The target was a bacterial DUF3081 domain-containing protein.

Target sequence: MQNELDGKLLLNVYSKVEKNGQSVTTNNGAGFTLDGLTVSQGFDGYEVYYASSKVQLTLGFHHKWHSDAQNEKDMDAFIELIKHINNNY

Starting antibody Fv, with the heavy chain (HC) and light chain (LC) each numbered sequentially: VH: QVQLVQSGAEVKKPGSSVKVSCKASGGSSDYVLYSWVRQAPGQGLEYLGWIFTNNGVAKYNEKFKGRVTITADKSTSTAYMELSSLRSEDTAVYYCARRPTLLSEGEKPENYWGQGTMVTVSS VL: DVVMTQSPLSLPVTLGQPASISCRSSQSLVEPSGDNALYWFQQRPGQSPRRLIYKASYRDSGVPDRFSGSGSGTDFTLKISRVEAEDVGVYYCMQGITPQHTFGQGTKLEIK

Predicted structure:
């Protein structure tokens, strides 16, 4: 897994998906989707969720994150999606 | 440091509506949660609902059967709570509270409360 | 709705002695991160509430270190290691795990 994912990058991407994406309904309530990335917040606003086709990532308190990626290839694709949105929006 | 100032006390007749404002100053950002809570005389705290300011998503206590509407105006840093079809049991002090969400960079996760707004419903 | 049950509802305490308030939820408050969406508030007489503890165990700024929160899942505790006169008031727990946030019924702390 790459050390390039940090809380600041993830929060910046959340903001870009929220501003540039389409509204959707998620399992966590209202969310936004852009270029295959869906983002949403927990009901108390202290967690943020990121979902792509193969990877779900939770960003929690103190900018700690964890994901359900099954292998390095899927995680690398997720990281590239994050970077893509950060760089192009 | 954030300060929340609520609109003044109101006396209302049953069946009418009230809209309470909550203006934030200092440390405001687009990524906060406003909550509305009430307290009837001699009673505990009762949650009315909340709103995320970044996307306008709000949720309400279903006990009020759609009588509560919570909104926020980012340009004035002001949250609003409107309660319609007022009943005598709605007599209470209404509080707003504000805290940053995870999305709020640079703000401490501190929870601030307004001074409260007394709403009295009587015929 | 998630029901939040506090115990005791009335808590007379001698100055300088410890106090402990229990909060139990009708369902788990564990979030996907592993944190608990449980908060403690204090309301002094005639004042607005203020938050003491967030995420079960983190103190807000300006909250004295004699206040501590603990617990996980459904069982939570607020402790005051040495009660002072200014601690008089009503203490509430609140859950944020569901869209409809709910408070406990409150615990009135009094000096005996």
């Amino acid at each position: 897994m790459q050390n390039e994912l940090d809380g600041k990058l993830l929060l910046n991407v959340y903001s870009k998906v929220e501003k540039n994406g389409q509204s959707v309904t998620t399992n966590n309530g209202a969310g936004f989707t852009l270029d295959g990335l869906t983002v949403s917040q927990g009901f108390d606003g202290y967690e943020v969720y990121y979902a792509s086709s193969k990877v779900q990532l939770t960003l929690g308190f103190h900018h700690k994150w964890h994901s359900d990626a099954q292998n390095e290839k899927d995680m690398d694709a997720f990281i590239e999606l994050i970077k893509h949105i950060n760089n192009n929006y | 440091q954030v300060q929340l100032v609520q609109s003044g006390a109101e006396v209302k007749k049953p069946g009418s509506s009230v809209k309470v404002s909550c203006k934030a100053s200092g440390g405001s950002s687009d990524y906060v949660l406003y909550s509305w809570v009430r307290q009837a005389p001699g009673q505990g705290l009762e949650y009315l609902g909340w709103i995320f300011t970044n996307n306008g998503v709000a949720k309400y206590n279903e006990k009020f059967k759609g009588r509560v509407t919570i909104t926020a105006d980012k340009s004035t840093s002001t949250a609003y709570m409107e309660l319609s079809s007022l009943r005598s049991e709605d007599t209470a002090v209404y509080y707003c509270a504000r805290r940053p969400t995870l999305l709020s960079e640079g703000e401490k996760p501190e929870n601030y409360w307004g001074q409260g707004t007394m709403v009295t419903v009587s015929s | 709705d998630v029901v939040m049950t506090q115990s005791p509802l009335s808590l007379p305490v001698t100055l300088g002695q410890p106090a402990s308030i229990s909060c139990r939820s009708s369902q788990s408050l564990v979030e996907p991160s592993g944190d608990n969406a449980l908060y403690w508030f204090q309301q002094r007489p005639g004042q607005s509430p203020r938050r003491l503890i967030y995420k079960a165990s983190y103190r807000d700024s300006g909250v004295p270190d004699r206040f501590s929160g603990s617990g996980s899942g459904t069982d939570f505790t607020l402790k005051i290691s040495r009660v002072e006169a200014e601690d008089v008031g009503v203490y509430y727990c609140m859950q944020g795990i569901t869209p409809q946030h709910t408070f406990g019924q409150g615990t009135k702390l009094e000096i005996k």

Every structure and every effect on binding described here was predicted by computation, and none was measured.

The first mutant, HC Arg99 to His, was predicted to strengthen binding and became the incumbent. Histidine kept the hydrogen bond to the backbone of target Asp44 and the contact with target Tyr46, though it no longer packed against Asp44. Further along the loop, HC Leu102 traded contacts around target Gly45 for target Leu11. The benefit may have come from this rearrangement, as the contacts at position 99 alone did not explain it.

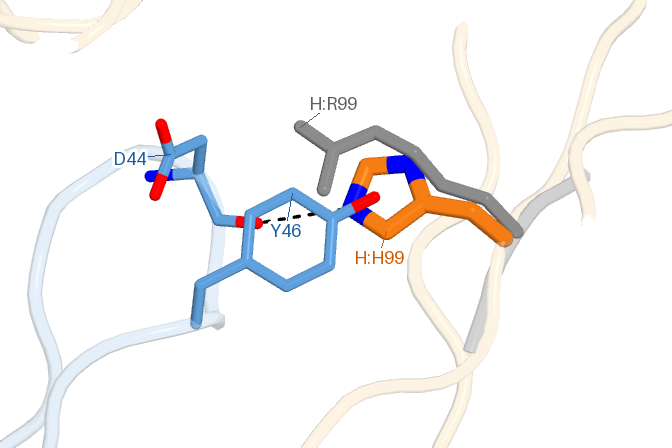
HC Arg99 to His, with the old side chain in gray, the new one in orange and target Asp44 and Tyr46 in blue. Each close-up shows one of several predicted models, with close polar atoms joined by dashes; the text counts only contacts that most of the models share.

With HC Tyr31 to Phe and LC Ser33 to Arg, computed binding went down sharply. Both mutations removed a hydroxyl, costing hydrogen bonds to target Ser15 and Glu47, respectively. In a shifted pose, the phenylalanine lay against target Lys8 and Leu11 and the arginine against target Tyr49. Either mutation could have been responsible.

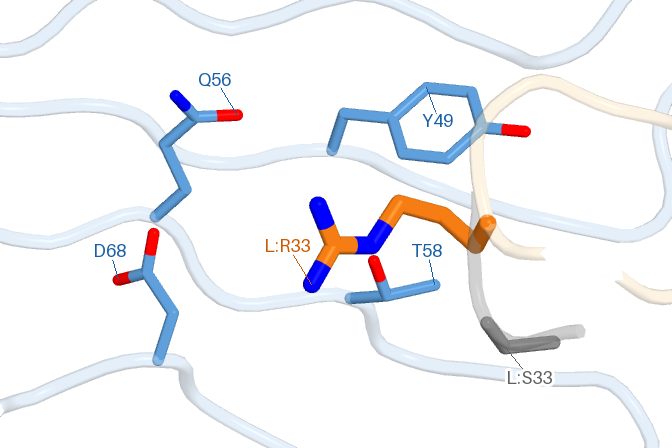
LC Ser33 to Arg near target Tyr49, Gln56 and Thr58, with the old binder laid onto the new pose.

Pairing LC Gly96 to Asp with LC His101 to Gly was predicted to be strongly deleterious. The histidine had hydrogen-bonded to the backbone of target Phe43 and rested against target Asp44, while LC Gly96 grazed both. The mutant could not be placed reliably on the target, so the missing histidine and possible repulsion between the aspartates were only candidate causes.

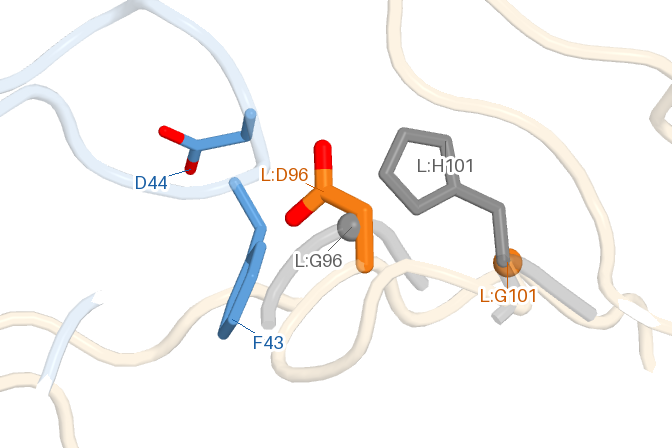
LC Gly96 to Asp and LC His101 to Gly, with target Phe43 and Asp44.

HC Tyr31 to Asn, together with HC Leu33 to Ile, was predicted to weaken binding greatly. The shorter asparagine lost the hydrogen bond to target Ser15 and found no lasting partner. Isoleucine, which branches closer to the backbone than leucine, gave up packing against target Asp44 and only brushed target Gly45. Reach and shape may both have mattered.

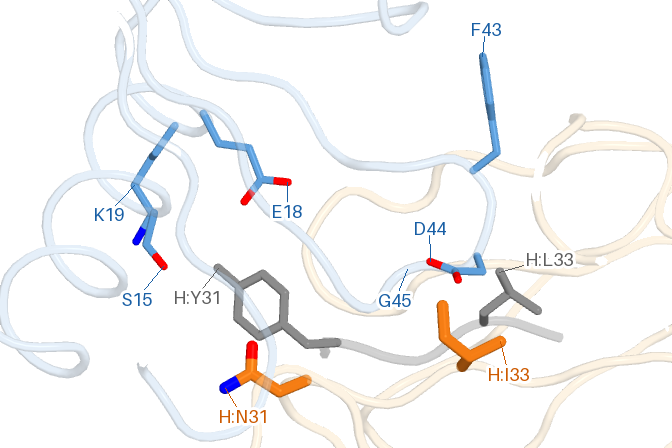
HC Tyr31 to Asn and HC Leu33 to Ile, with target Ser15, Glu18, Asp44 and Gly45.

The next mutant combined HC Asn55 to Ile with HC Leu102 to Tyr, and computed binding went down. Isoleucine could not replace the asparagine's hydrogen bond to target Glu18 and sat against target Tyr14 instead. The tyrosine kept leucine's contact with target Leu11 but exchanged Tyr14 for Gly7 and His63. Neighboring HC Asn54 also lost its hydrogen bonds, which may have added to the cost.

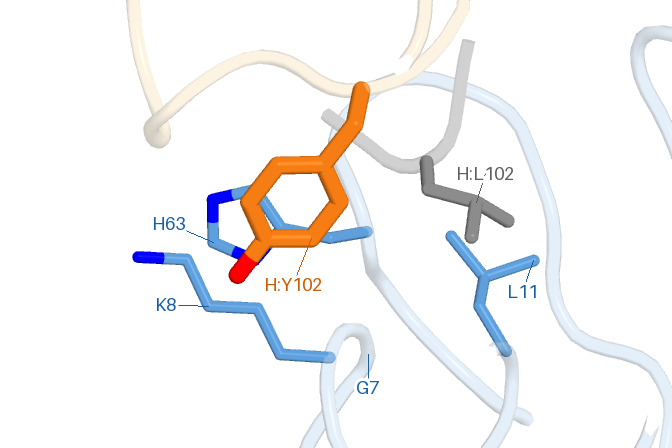
HC Leu102 to Tyr near target Gly7, Leu11 and His63, with the old binder laid onto the new pose.

On its own, HC Asn54 to Met was predicted to be deleterious. The asparagine's amide had hydrogen-bonded to target Glu18 and Gln41, whereas methionine settled against Leu11 and Tyr14 on the target's helix. Hydrophobic contact was apparently a poor substitute for those polar links.

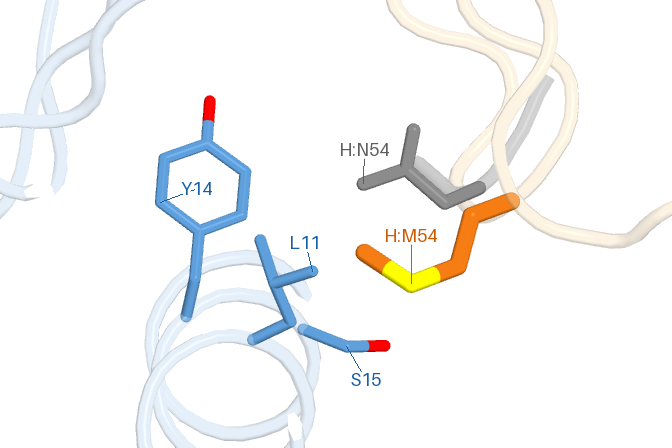
HC Asn54 to Met near target Leu11, Tyr14 and Ser15, with the old binder laid onto the new pose.

HC Val57 to Asp was predicted to be neutral, and the incumbent stayed. Valine had packed against target Ala30, which aspartate scarcely reached, suggesting that this small hydrophobic contact contributed little.

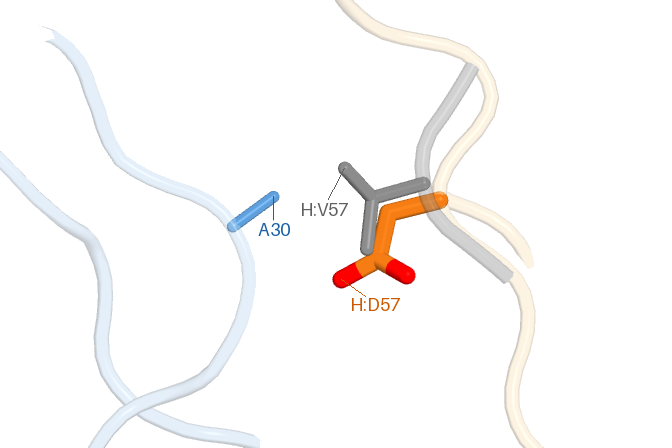
HC Val57 to Asp beside target Ala30.

When LC Ser33 to Thr was joined by LC His101 to Tyr, computed binding fell steeply. Tyrosine preserved the hydrogen bond to the backbone of target Phe43 and the packing against target Asp44. Threonine lost serine's hydrogen bond to target Glu47 and met target Thr58 and Trp65 instead. That loss was a plausible cause, but the bulkier tyrosine could also have contributed.

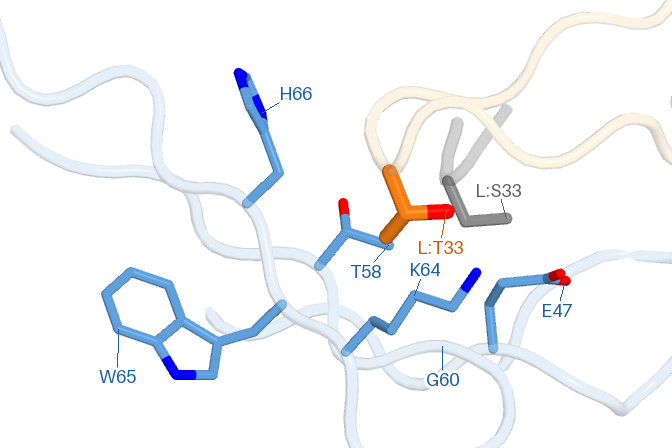
LC Ser33 to Thr, with target Glu47, Thr58 and Trp65.

HC Val57 to Glu, together with LC Glu31 to Gln, was predicted to be beneficial, and both mutations joined HC His99 in the incumbent. LC Glu31 had held a negative charge close to target Asp44 and Glu47. Glutamine, similar in size but neutral, kept the packing against Glu47 and hydrogen-bonded to Asp44, probably relieving repulsion. Meanwhile, HC Glu57 added a hydrogen bond to the backbone of target Ala30. This mutant alone could not apportion the credit.

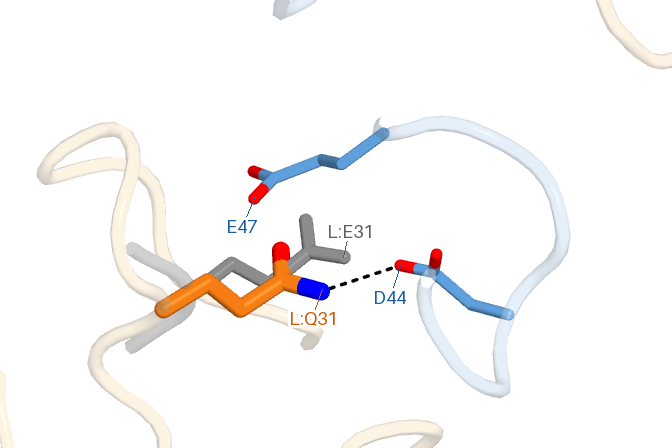
LC Glu31 to Gln beside target Asp44 and Glu47.

Combining HC Asn54 to Trp with HC His99 to Asn was predicted to weaken binding. Much like methionine earlier, tryptophan gave up the hydrogen bonds to target Glu18 and Gln41 to lie against Leu11, Tyr14 and Ser15. HC Asn99 retained a hydrogen bond that histidine had been making to target Tyr46, but lost the packing and the bond to the backbone of target Asp44. Both sites may have paid a price.

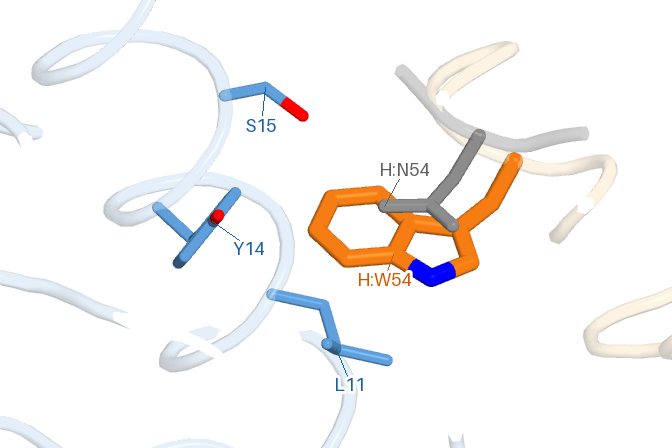
HC Asn54 to Trp near target Leu11, Tyr14 and Ser15, with the old binder laid onto the new pose.

With HC Leu102 to Pro, computed binding went up, making this mutant the incumbent. Leucine had touched target Leu11, Tyr14 and Gln41, while proline nestled against target Tyr46, Val48, Gly60 and Phe61. Next door, HC Leu103 picked up target Tyr14, Gln41 and Val48. Proline's ring restricts the backbone, and it may have shaped the loop so that the two neighbors covered both largely hydrophobic patches.

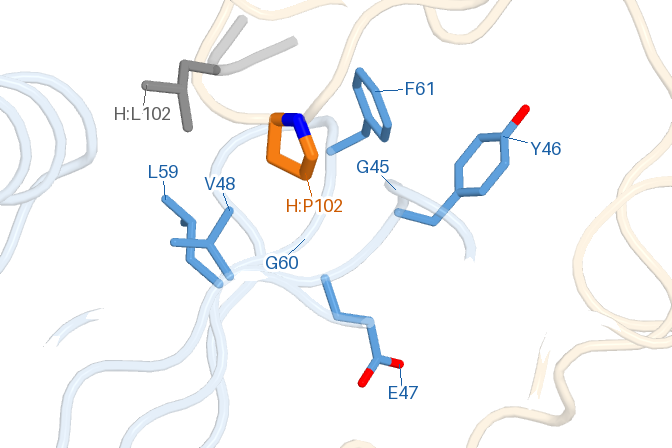
HC Leu102 to Pro, with target Tyr46, Val48, Gly60 and Phe61.

HC Glu57 to Asp left computed binding about the same and was not kept. The shorter side chain still touched target Ala30 but lost the hydrogen bond to its backbone and the contact with target Gly29. That bond therefore seemed dispensable, pointing to LC Gln31 as the likelier source of the earlier paired gain.

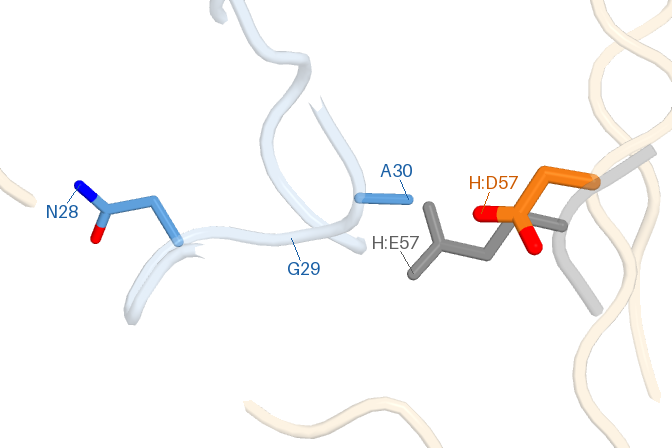
HC Glu57 to Asp near target Asn28, Gly29 and Ala30.

LC Pro32 to Asn was predicted to be neutral, so proline stayed. Both residues leaned against target Tyr49, a contact that apparently did not require the ring.

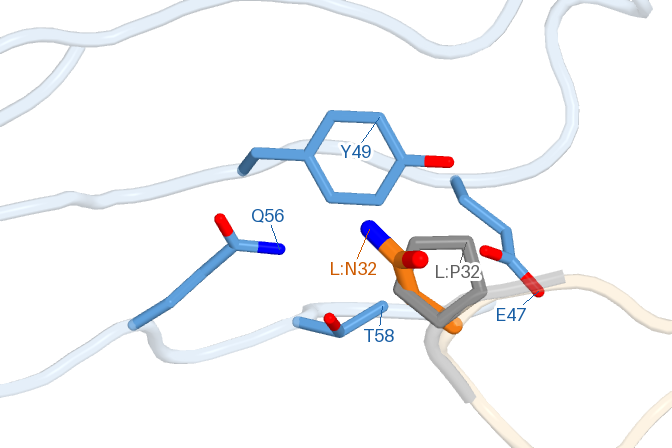
LC Pro32 to Asn, with target Glu47, Tyr49 and Thr58.

Computed binding hardly moved with HC Pro109 to Ala, and the incumbent was retained. Alanine reached the same target aromatics as proline, Tyr46 and Phe61, so a small nonpolar side chain seemed sufficient.

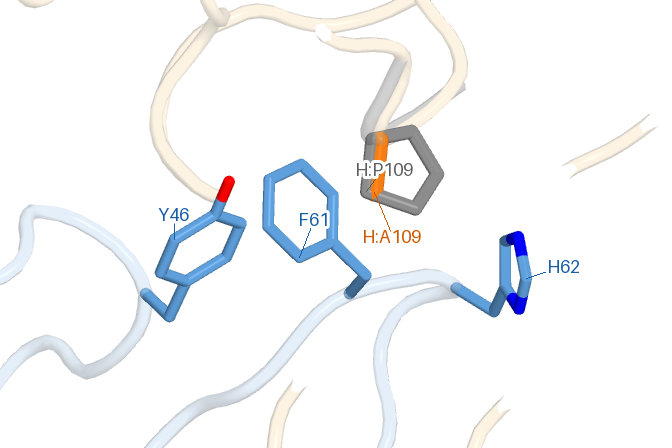
HC Pro109 to Ala near target Tyr46, Phe61 and His62.

HC Pro102 to Phe was predicted to weaken binding. Phenylalanine kept target Val48 but left Tyr46, Gly60 and Phe61 for Leu11 and Tyr14, while HC Leu103 lost the contacts it had gained alongside proline. The large ring, or the freer backbone, probably undid the way the two residues had shared the surface.

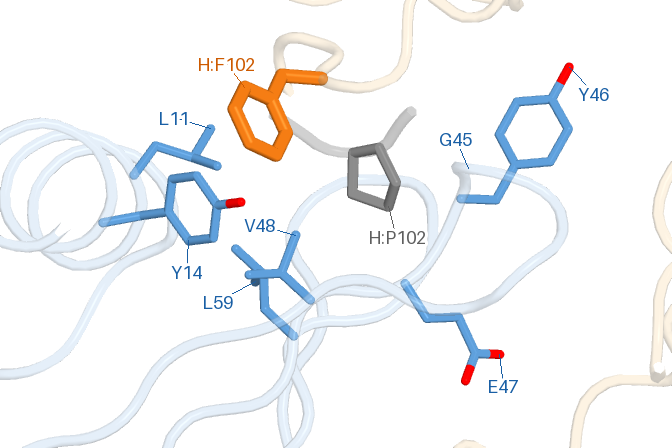
HC Pro102 to Phe, with target Leu11, Tyr14, Tyr46 and Val48.

LC Pro32 to Asn plus LC Ser33 to Thr was predicted to be deleterious. Both residues turned to target Thr58, giving up the packing against target Tyr49 and serine's hydrogen bond to target Glu47. Because the asparagine had been neutral alone, threonine was the likely cause, either by itself or in combination. Its extra methyl group may have fitted poorly where serine had sat.

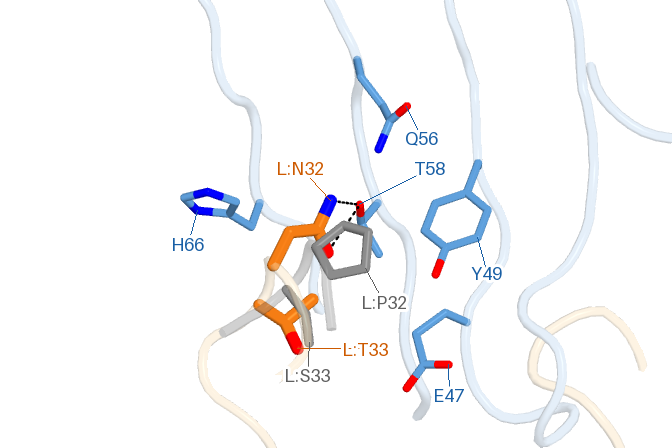
LC Pro32 to Asn and LC Ser33 to Thr, with target Glu47, Tyr49 and Thr58.

The best design overall carried HC Val57 to Glu, HC Arg99 to His, HC Leu102 to Pro and LC Glu31 to Gln, and its predicted binding was far stronger than that of the starting antibody.

Final sequence: VH: QVQLVQSGAEVKKPGSSVKVSCKASGGSSDYVLYSWVRQAPGQGLEYLGWIFTNNGEAKYNEKFKGRVTITADKSTSTAYMELSSLRSEDTAVYYCARHPTPLSEGEKPENYWGQGTMVTVSS VL: DVVMTQSPLSLPVTLGQPASISCRSSQSLVQPSGDNALYWFQQRPGQSPRRLIYKASYRDSGVPDRFSGSGSGTDFTLKISRVEAEDVGVYYCMQGITPQHTFGQGTKLEIK

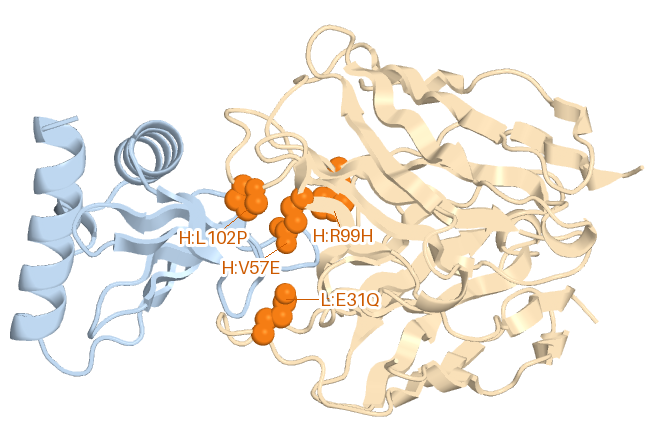
The final complex, with the target in pale blue, the binder in pale orange and the mutated side chains as orange spheres.

Against this target, the predictions favored hydrogen-bonding side chains around its loop from Phe43 to Glu47. HC His99 and LC His101 bonded to that loop's backbone, while LC Gln31 and LC Tyr39 met target Asp44, and the small LC Ser33 and positive LC Lys55 met target Glu47. On the hydrophobic surface formed by target Tyr14, Tyr46, Val48 and Phe61, they favored a compact proline at HC 102, with HC Leu103 beside it. At HC 54, they favored a short amide able to bridge target Glu18 and Gln41.

The predictions argued against large hydrophobic residues at HC 54, aromatics at HC 102 and, less directly, a negative charge at LC 31 or a larger residue at LC 33. HC Tyr31 and LC His101 looked worth preserving, although they were only changed in double mutants. HC 57, LC 32 and HC 109 tolerated the single mutations tried and appeared to offer the most room for variation.